# A helical minibinder against an RGS domain-containing protein

## The starting design

The starting design was an 87-residue minibinder that laid its second helix across an RGS domain-containing protein from Eutheria. Every structure and binding effect described here was computed rather than measured.

Target sequence: FADIHDSDGSSSSSHQTPKSTAKWASSLENLLEDPEGVKRFREFLKKEFSEENVLFWLACEDFKKTQDKKQMQEKAKEIYVTFLSSKASSQVNVEGQSRLNEKILEEPHPLMFQKLQDQIFNLMKYDSYSRFLKSDLFLKHKRTEEEDEESPDAQTAAKRASRIYNT

Starting binder sequence: MSEELKELIEELIDTIIEYFELLAELKDVIKEFFEDVEKYKESSDPEEREFLRFRIWILQQAIKRVQRMIKHAKKMIKELKAEIAAQ

Here is the predicted structure of the unmutated complex.
Amino acid sequence: FADIHDSDGSSSSSHQTPKSTAKWASSLENLLEDPEGVKRFREFLKKEFSEENVLFWLACEDFKKTQDKKQMQEKAKEIYVTFLSSKASSQVNVEGQSRLNEKILEEPHPLMFQKLQDQIFNLMKYDSYSRFLKSDLFLKHKRTEEEDEESPDAQTAAKRASRIYNT
Amino acid sequence: MSEELKELIEELIDTIIEYFELLAELKDVIKEFFEDVEKYKESSDPEEREFLRFRIWILQQAIKRVQRMIKHAKKMIKELKAEIAAQ
């Protein structure tokens, strides 16, 4: 509606990117891609006694990026002991972990945890994520982000709608 | 009353509210769990059965989570009551 004419010599670049909370609210994938989003989501999950879910998911992401075979073997064993064994300190509840035997742990491949990781992703998506977006932790951060965006060095009329305030 | 006592009482009230909200959530999740179990028993469609197994698994995890949160809320209520009584 009402356009603010940006010039290259202007510091009004506050219009150039979406707010990080807007990206986090669009999908769990976007939330987990942002280290600040992960930090906040972990804090929320800790309050709900379910932080192990995102820790497992992150460990599996790091595992898939590992190129050295010895490091991959060490990480696979660590993931199993930490999250998947019956005596795991941070056990996640998944189906199919019994397919992870000693042979696979000795000769791991990058996708060996993929099906388990997908289960945990979906658990977070359908159980935890919507509650996170409604939590005080998320909403307080969103308000702080909005207050910074409304600083005096930026016109707010173009940001709020296609309409111009009667100024 | 002191500001410290006011803060403790406010925290107690908030935790009690949370406790009752968790009880309501537990009731709702358990109801959904049993409804999906009944649909699973009655279904012969493989795709519907796979979807219901997924939802049942999600609901099982949610029940466990809410039970852990209820346990913690009850502990916090007990501790806050003791701290207030010591004021």
């Amino acid at each position: 509606f009402a356009d603010i004419h940006d010039s290259d010599g202007s510091s009004s670049s506050s219009h150039q990117t979406p707010k990080s909370t807007a990206k986090w609210a669009s999908s769990l994938e976007n939330l987990l891609e942002d280290p600040e989003g992960v930090k906040r989501f972990r804090e929320f999950l800790k309050k709900e006694f379910s932080e192990e879910n995102v820790l497992f998911w992150l460990a599996c992401e790091d595992f898939k990026k590992t190129q050295d075979k010895k490091q991959m073997q060490e990480k696979a064993k660590e993931i199993y002991v930490t999250f998947l064994s019956s005596k795991a300190s941070s056990q996640v509840n998944v189906e199919g972990q019994s397919r992870l035997n000693e042979k696979i742990l000795e000769e791991p491949h990058p996708l060996m945890f993929q099906k388990l990781q997908d289960q945990i992703f979906n658990l977070m998506k359908y159980d935890s994520y919507s509650r996170f977006l409604k939590s005080d932790l998320f909403l307080k951060h969103k308000r702080t982000e909005e207050e910074d965006e409304e600083s005096p060095d930026a016109q707010t009329a173009a940001k709020r709608a296609s309409r111009i305030y009667n100024t | 009353m002191s500001e410290e006592l006011k803060e403790l009482i406010e925290e107690l009230i908030d935790t009690i509210i949370e406790y009752f909200e968790l009880l309501a959530e537990l009731k709702d999740v358990i109801k959904e769990f049993f409804e999906d179990v009944e649909k699973y028993k009655e279904s012969s469609d493989p795709e519907e059965r796979e979807f219901l197994r997924f939802r049942i698994w999600i609901l099982q995890q949610a029940i466990k989570r809410v039970q852990r949160m209820i346990k913690h809320a009850k502990k916090m209520i007990k501790e806050l009551k003791a701290e207030i009584a010591a004021q």

At one end of the interface, binder Arg53 formed a salt bridge with target Glu95. Binder Phe54 rested on target Asn122 and Tyr126, Trp57 on Glu95, Gln119 and Leu123, and Ile58 on Leu123. In the middle, binder Gln61 also touched Leu123 and hydrogen-bonded to target Asn93. Binder Arg65 lay against target Glu48 and the like-charged Arg131 while pairing with Asp127. At the other end, binder Arg68, Met69 and His72 surrounded target Phe49, with Arg68 hydrogen-bonding to its backbone and Met69 also reaching Glu48.

Each candidate was compared with the parent sequence, the best design up to that point.

## Arginines of the second helix

The swaps R53K and R65K were predicted to weaken binding greatly. No reliable pose emerged to compare with the parent's salt bridges to target Glu95 and Asp127. Lysine keeps the positive charge but lacks arginine's flat, multi-donor guanidinium group, so charge alone may have been insufficient at one or both positions.

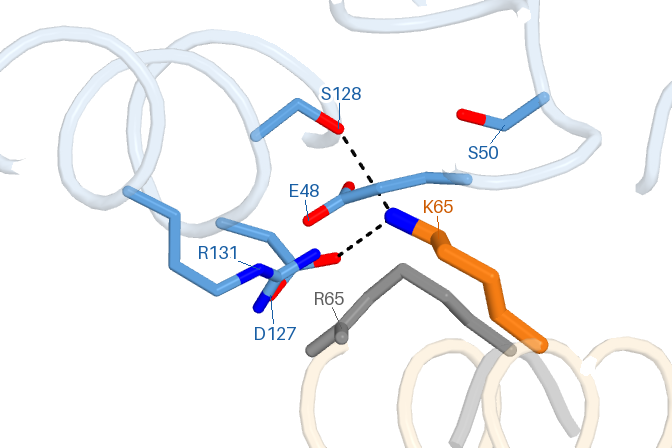
R65K beside target Glu48, Asp127 and Arg131, with the old side chain gray, the new one orange and target residues blue. Throughout, dashed lines are the polar contacts of just the one model drawn; only those that persist from model to model count as bonds in the text.

Combining R53P, A62V and R65A also weakened predicted binding greatly, leaving the placement uncertain. Both salt-bridging arginines were gone, and a β-branched valine replaced an alanine that had only grazed target Asp127. Proline, which lacks a backbone amide hydrogen, may also have disturbed the helix.

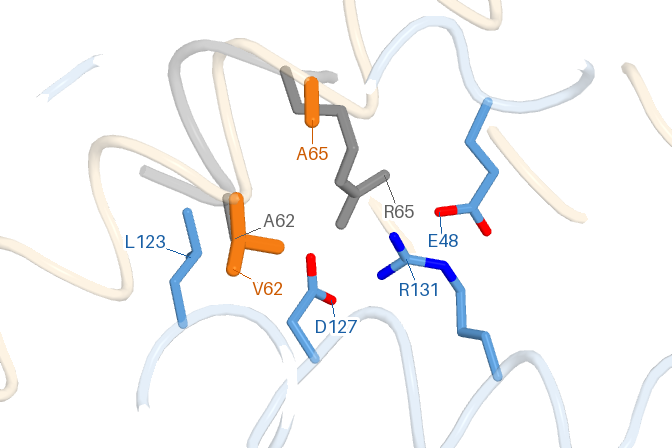
R65A and A62V near target Leu123, Asp127 and Arg131.

## The first helix

L22S with L23K left predicted binding essentially unchanged. Neither first-helix position touched the target consistently before or after, which probably explains why polar replacements were tolerated. The parent sequence was retained.

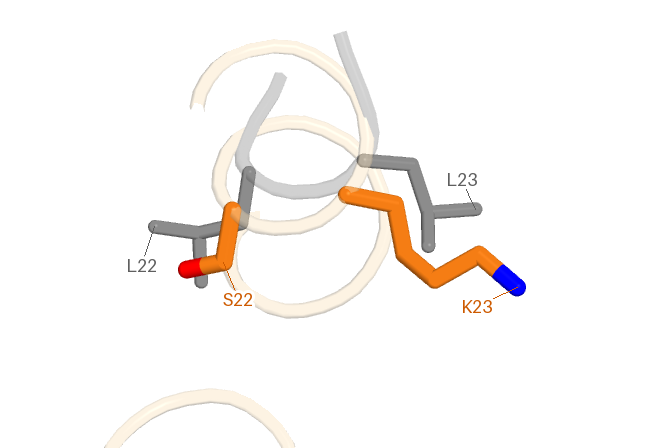
L22S and L23K, with no target residue close enough to draw.

## Along the binding face

A candidate carrying F54I, R65Y and M69Q was predicted to weaken binding. The binder adopted a different pose, with Ile54 on target Ile104, Tyr65 on target Gln114 and Gln69 without a steady partner. Losing an aromatic ring, a salt bridge and a flexible hydrophobic side chain together may have left too little to hold the original site.

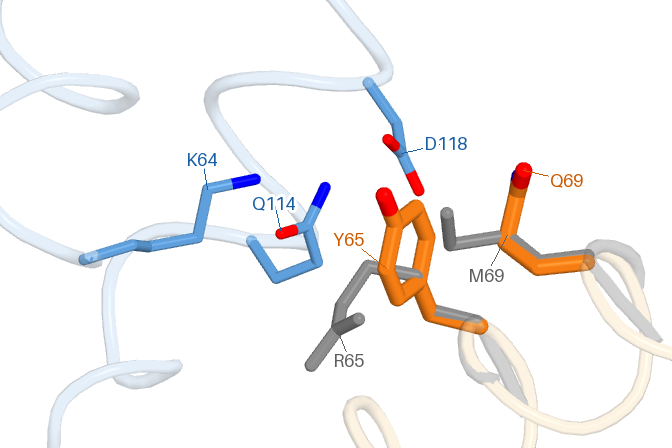
R65Y and M69Q near target Lys64, Gln114 and Asp118, with the old binder laid onto the new pose.

Predicted binding weakened sharply with A62V, R68H and M69Y, and no dependable pose remained. Binder Arg68 and Met69 had both packed against target Phe49. Histidine may have been too short to reach its backbone, and tyrosine too rigid to replace methionine, although valine's contribution could not be separated.

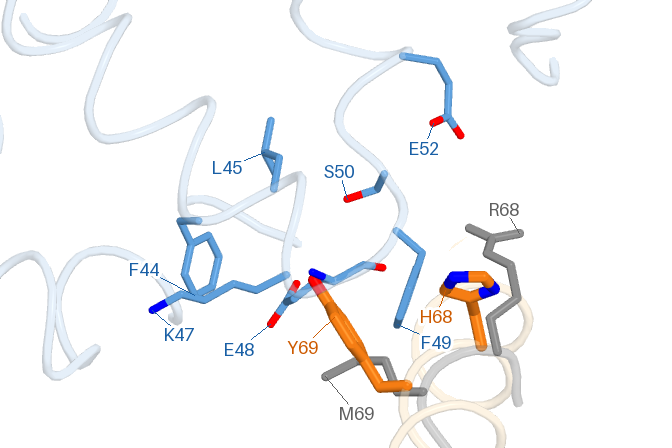
M69Y and R68H around target Glu48, Phe49 and Glu52, with the variant laid onto the parent's pose.

E25Y, K64M and H72Q together were predicted to weaken binding severely. The model could not place this candidate with confidence. Binder Glu25 and Lys64 had merely brushed target Arg131 and Asn93, whereas His72 had packed on Phe49. Losing that ring contact was one plausible cause, and added bulk at position 25 another.

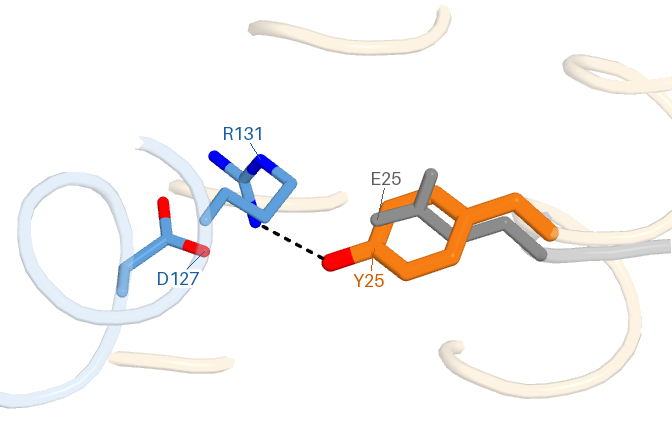
E25Y near target Asp127 and Arg131.

## Around target Glu48 and Phe49

For E25R with R68Q, the prediction was much weaker binding. Binder Arg25 gained a salt bridge to target Glu48 but brought positive charge close to Arg131. Gln68 still touched target Phe49, without the backbone hydrogen bond. Binder Arg53 also lost its pairing with Glu95, and Arg65 its packing on Arg131, so the new salt bridge apparently came at too high a cost.

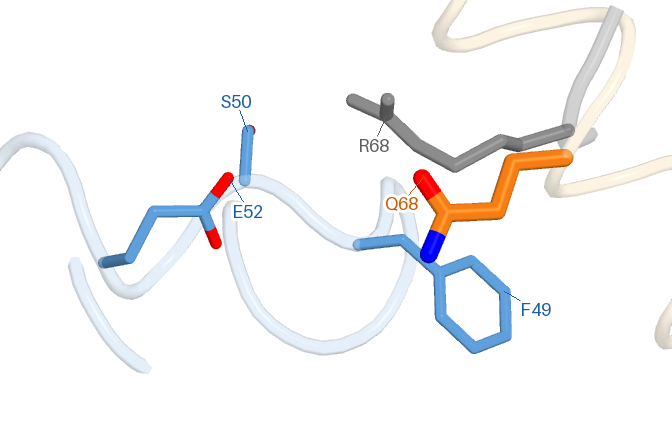
R68Q beside target Phe49, Ser50 and Glu52.

## The middle of the interface

The swaps E25H, F54I and Q61T were predicted to weaken binding substantially, with no trustworthy pose. Binder position 25 lost its charge, and position 54 the ring that had covered target Asn122 and Tyr126. Short, branched threonine may also have been unable to reproduce Gln61's hydrogen bond to target Asn93.

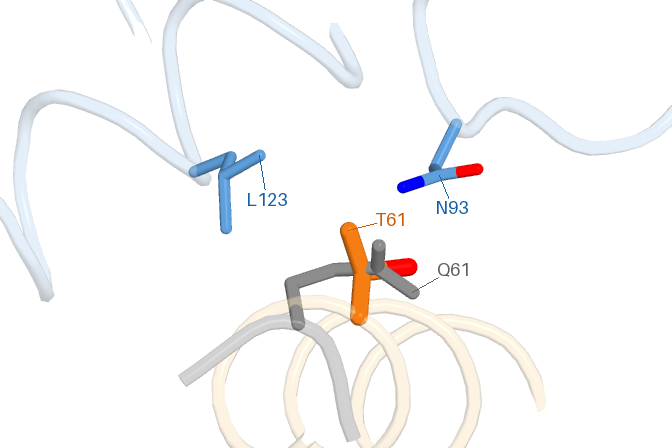
Q61T beside target Asn93 and Leu123.

Much weaker binding was likewise predicted for Q61R with R65W. The pose was unresolved, so any explanation remained tentative. Arginine may have crowded the space that Gln61 occupied between target Asn93 and Leu123, while tryptophan could not replace Arg65's salt bridge to Asp127.

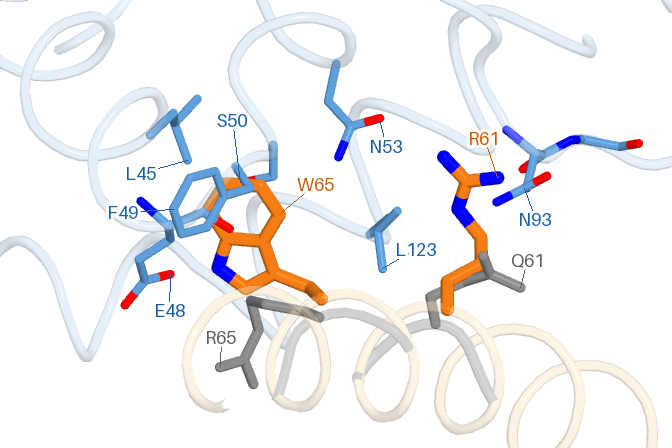
R65W and Q61R near target Glu48, Phe49, Asn93 and Leu123, with the variant laid onto the parent's pose.

## The charged patch and its neighbours

E25L with R68N was predicted to weaken binding markedly. The pose shifted: binder Leu25 settled on target Glu48, and Glu18, Glu21 and Leu22 met Phe49. The short Asn68 kept none of arginine's contacts, Arg53 left target Glu95, and Trp57 left Gln119 and Leu123. The new first-helix packing seemingly could not compensate for these losses.

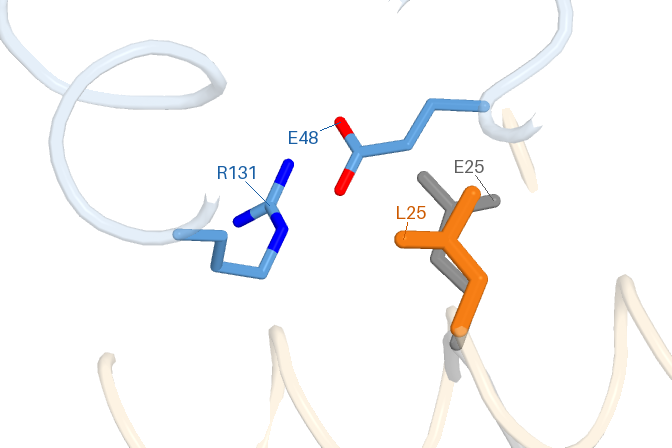
E25L near target Glu48 and Arg131, with the old binder laid onto the new pose.

Pairing R53A with A62R weakened predicted binding. Binder Arg62 formed a salt bridge with target Asp127, which alanine had scarcely reached, while Ala53 gave up the one with Glu95. The exchange may have been unfavorable because Arg62 also sat near the like-charged target Arg131.

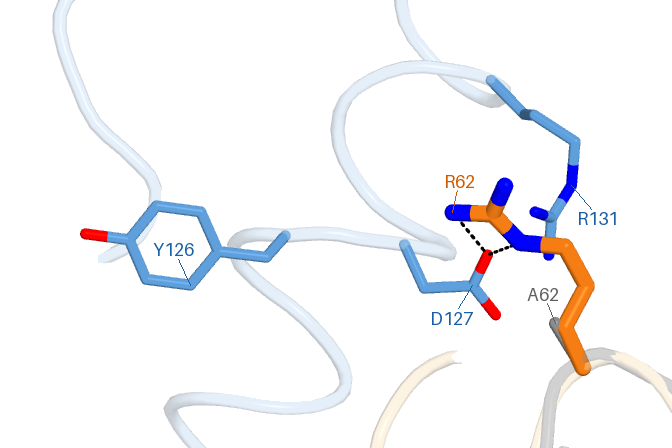
A62R beside target Tyr126, Asp127 and Arg131.

E25D with Q61N was predicted to strengthen binding. Each swap removed one methylene while preserving the functional group. Binder Asp25 withdrew from target Arg131, and Asn61 kept the hydrogen bond to Asn93 and the contact with Leu123 while adding packing on Asn93.

Elsewhere, binder Trp57 gained a hydrogen bond to the Asn93 backbone, and Arg65 and Arg68 gained salt bridges to target Glu48 and Glu52, respectively. Shorter side chains may have let the helix seat more closely, though neither swap was tested alone. This candidate became the parent sequence.

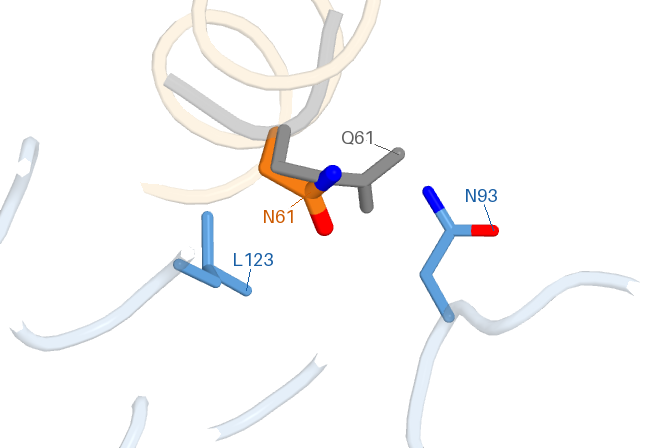
Q61N beside target Asn93 and Leu123.

Introducing R68Q and M69E into the new parent was predicted to weaken binding greatly, and no convincing pose was found. Neutral glutamine could not preserve Arg68's salt bridge to target Glu52. Glutamate replaced a methionine that had packed on target Phe49 and Glu48, and may have been repelled by the latter.

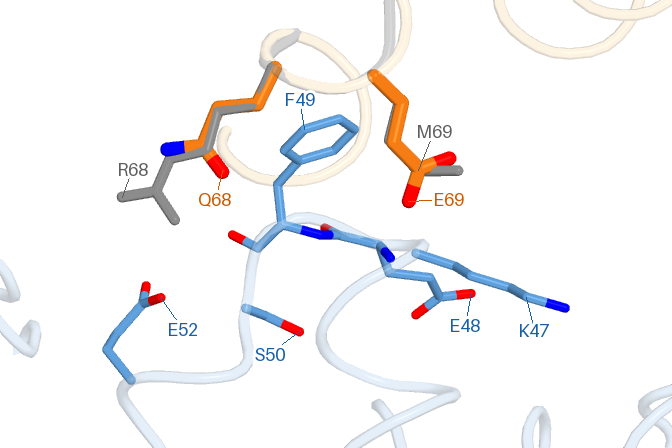
R68Q and M69E near target Glu48, Phe49 and Glu52, with the variant laid onto the parent's pose.

## Around target Asn93

The combination W57F, K64I and M76K strengthened predicted binding. Binder Phe57 stayed on target Gln119 and Leu123, although without an indole NH it lost the hydrogen bond to the Asn93 backbone. Ile64 packed on Asn93, which lysine had hardly touched, and position 76 remained out of steady contact. The added packing may have outweighed the lost bond, but no single swap could be credited. All three were carried into the parent sequence.

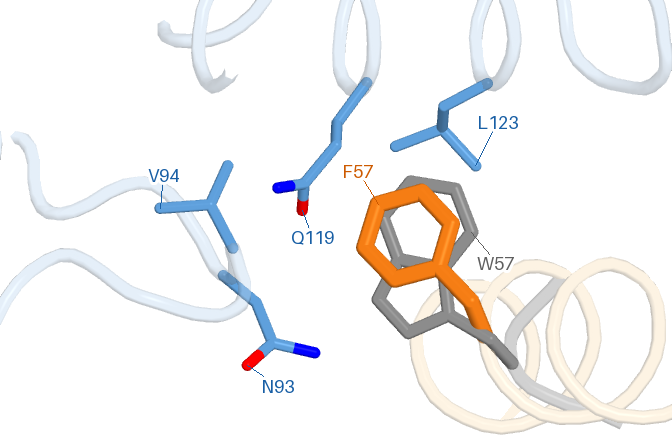
W57F near target Asn93, Val94, Gln119 and Leu123.

## The binder's amino-terminal region

E10I with E11L made no appreciable difference to predicted binding. Neither the glutamates nor their hydrophobic replacements engaged the target steadily, and the swaps were not kept.

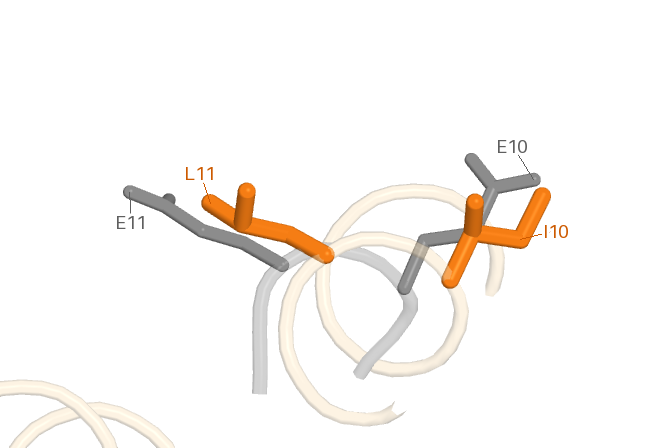
E10I and E11L, with no target residue within drawing range.

## What the predictions favor

The best design carried E25D, W57F, Q61N, K64I and M76K. It had a confidently modelled interface and was predicted to bind more strongly than the starting design.

Final binder sequence: MSEELKELIEELIDTIIEYFELLADLKDVIKEFFEDVEKYKESSDPEEREFLRFRIFILQNAIIRVQRMIKHAKKKIKELKAEIAAQ

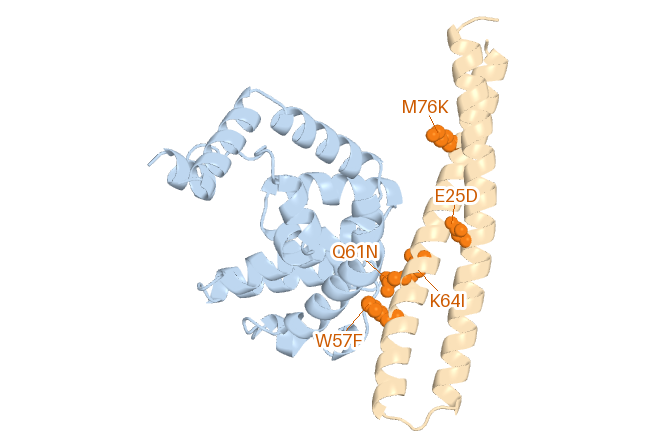
The final complex, with the target pale blue, the binder pale orange and side chains that differ from the start shown as orange spheres.

Because swaps always came in groups, preferences at individual positions remained inferences. Over the target helix bearing Gln119, Asn122, Leu123 and Tyr126, the predictions favored aromatic rings at binder positions 54 and 57 alongside hydrophobic Ile58. Around target Asn93, they favored a compact amide at 61, isoleucine at 64 and Gln60, which supplied the hydrogen bond in the final model, where Asn61 only packed.

Target Glu48, Glu52 and Asp127 were best served by binder Arg65 and Arg68, and every candidate replacing either fared worse. Arg68, flexible Met69 and the His72 ring together covered target Phe49. Candidates replacing binder Arg53 also fared worse, although its salt bridge was absent from the final interface. Binder positions 10, 11, 22 and 23 tolerated the changes tried.

The predictions argued against bulky or hydrophobic replacements for the acid at binder position 25, extra positive charge near target Arg131, proline within the binding helix and negative charge at binder position 69. Above all, they favored long, basic side chains facing the target's acidic residues, with close packing on Phe49, Asn93 and Leu123.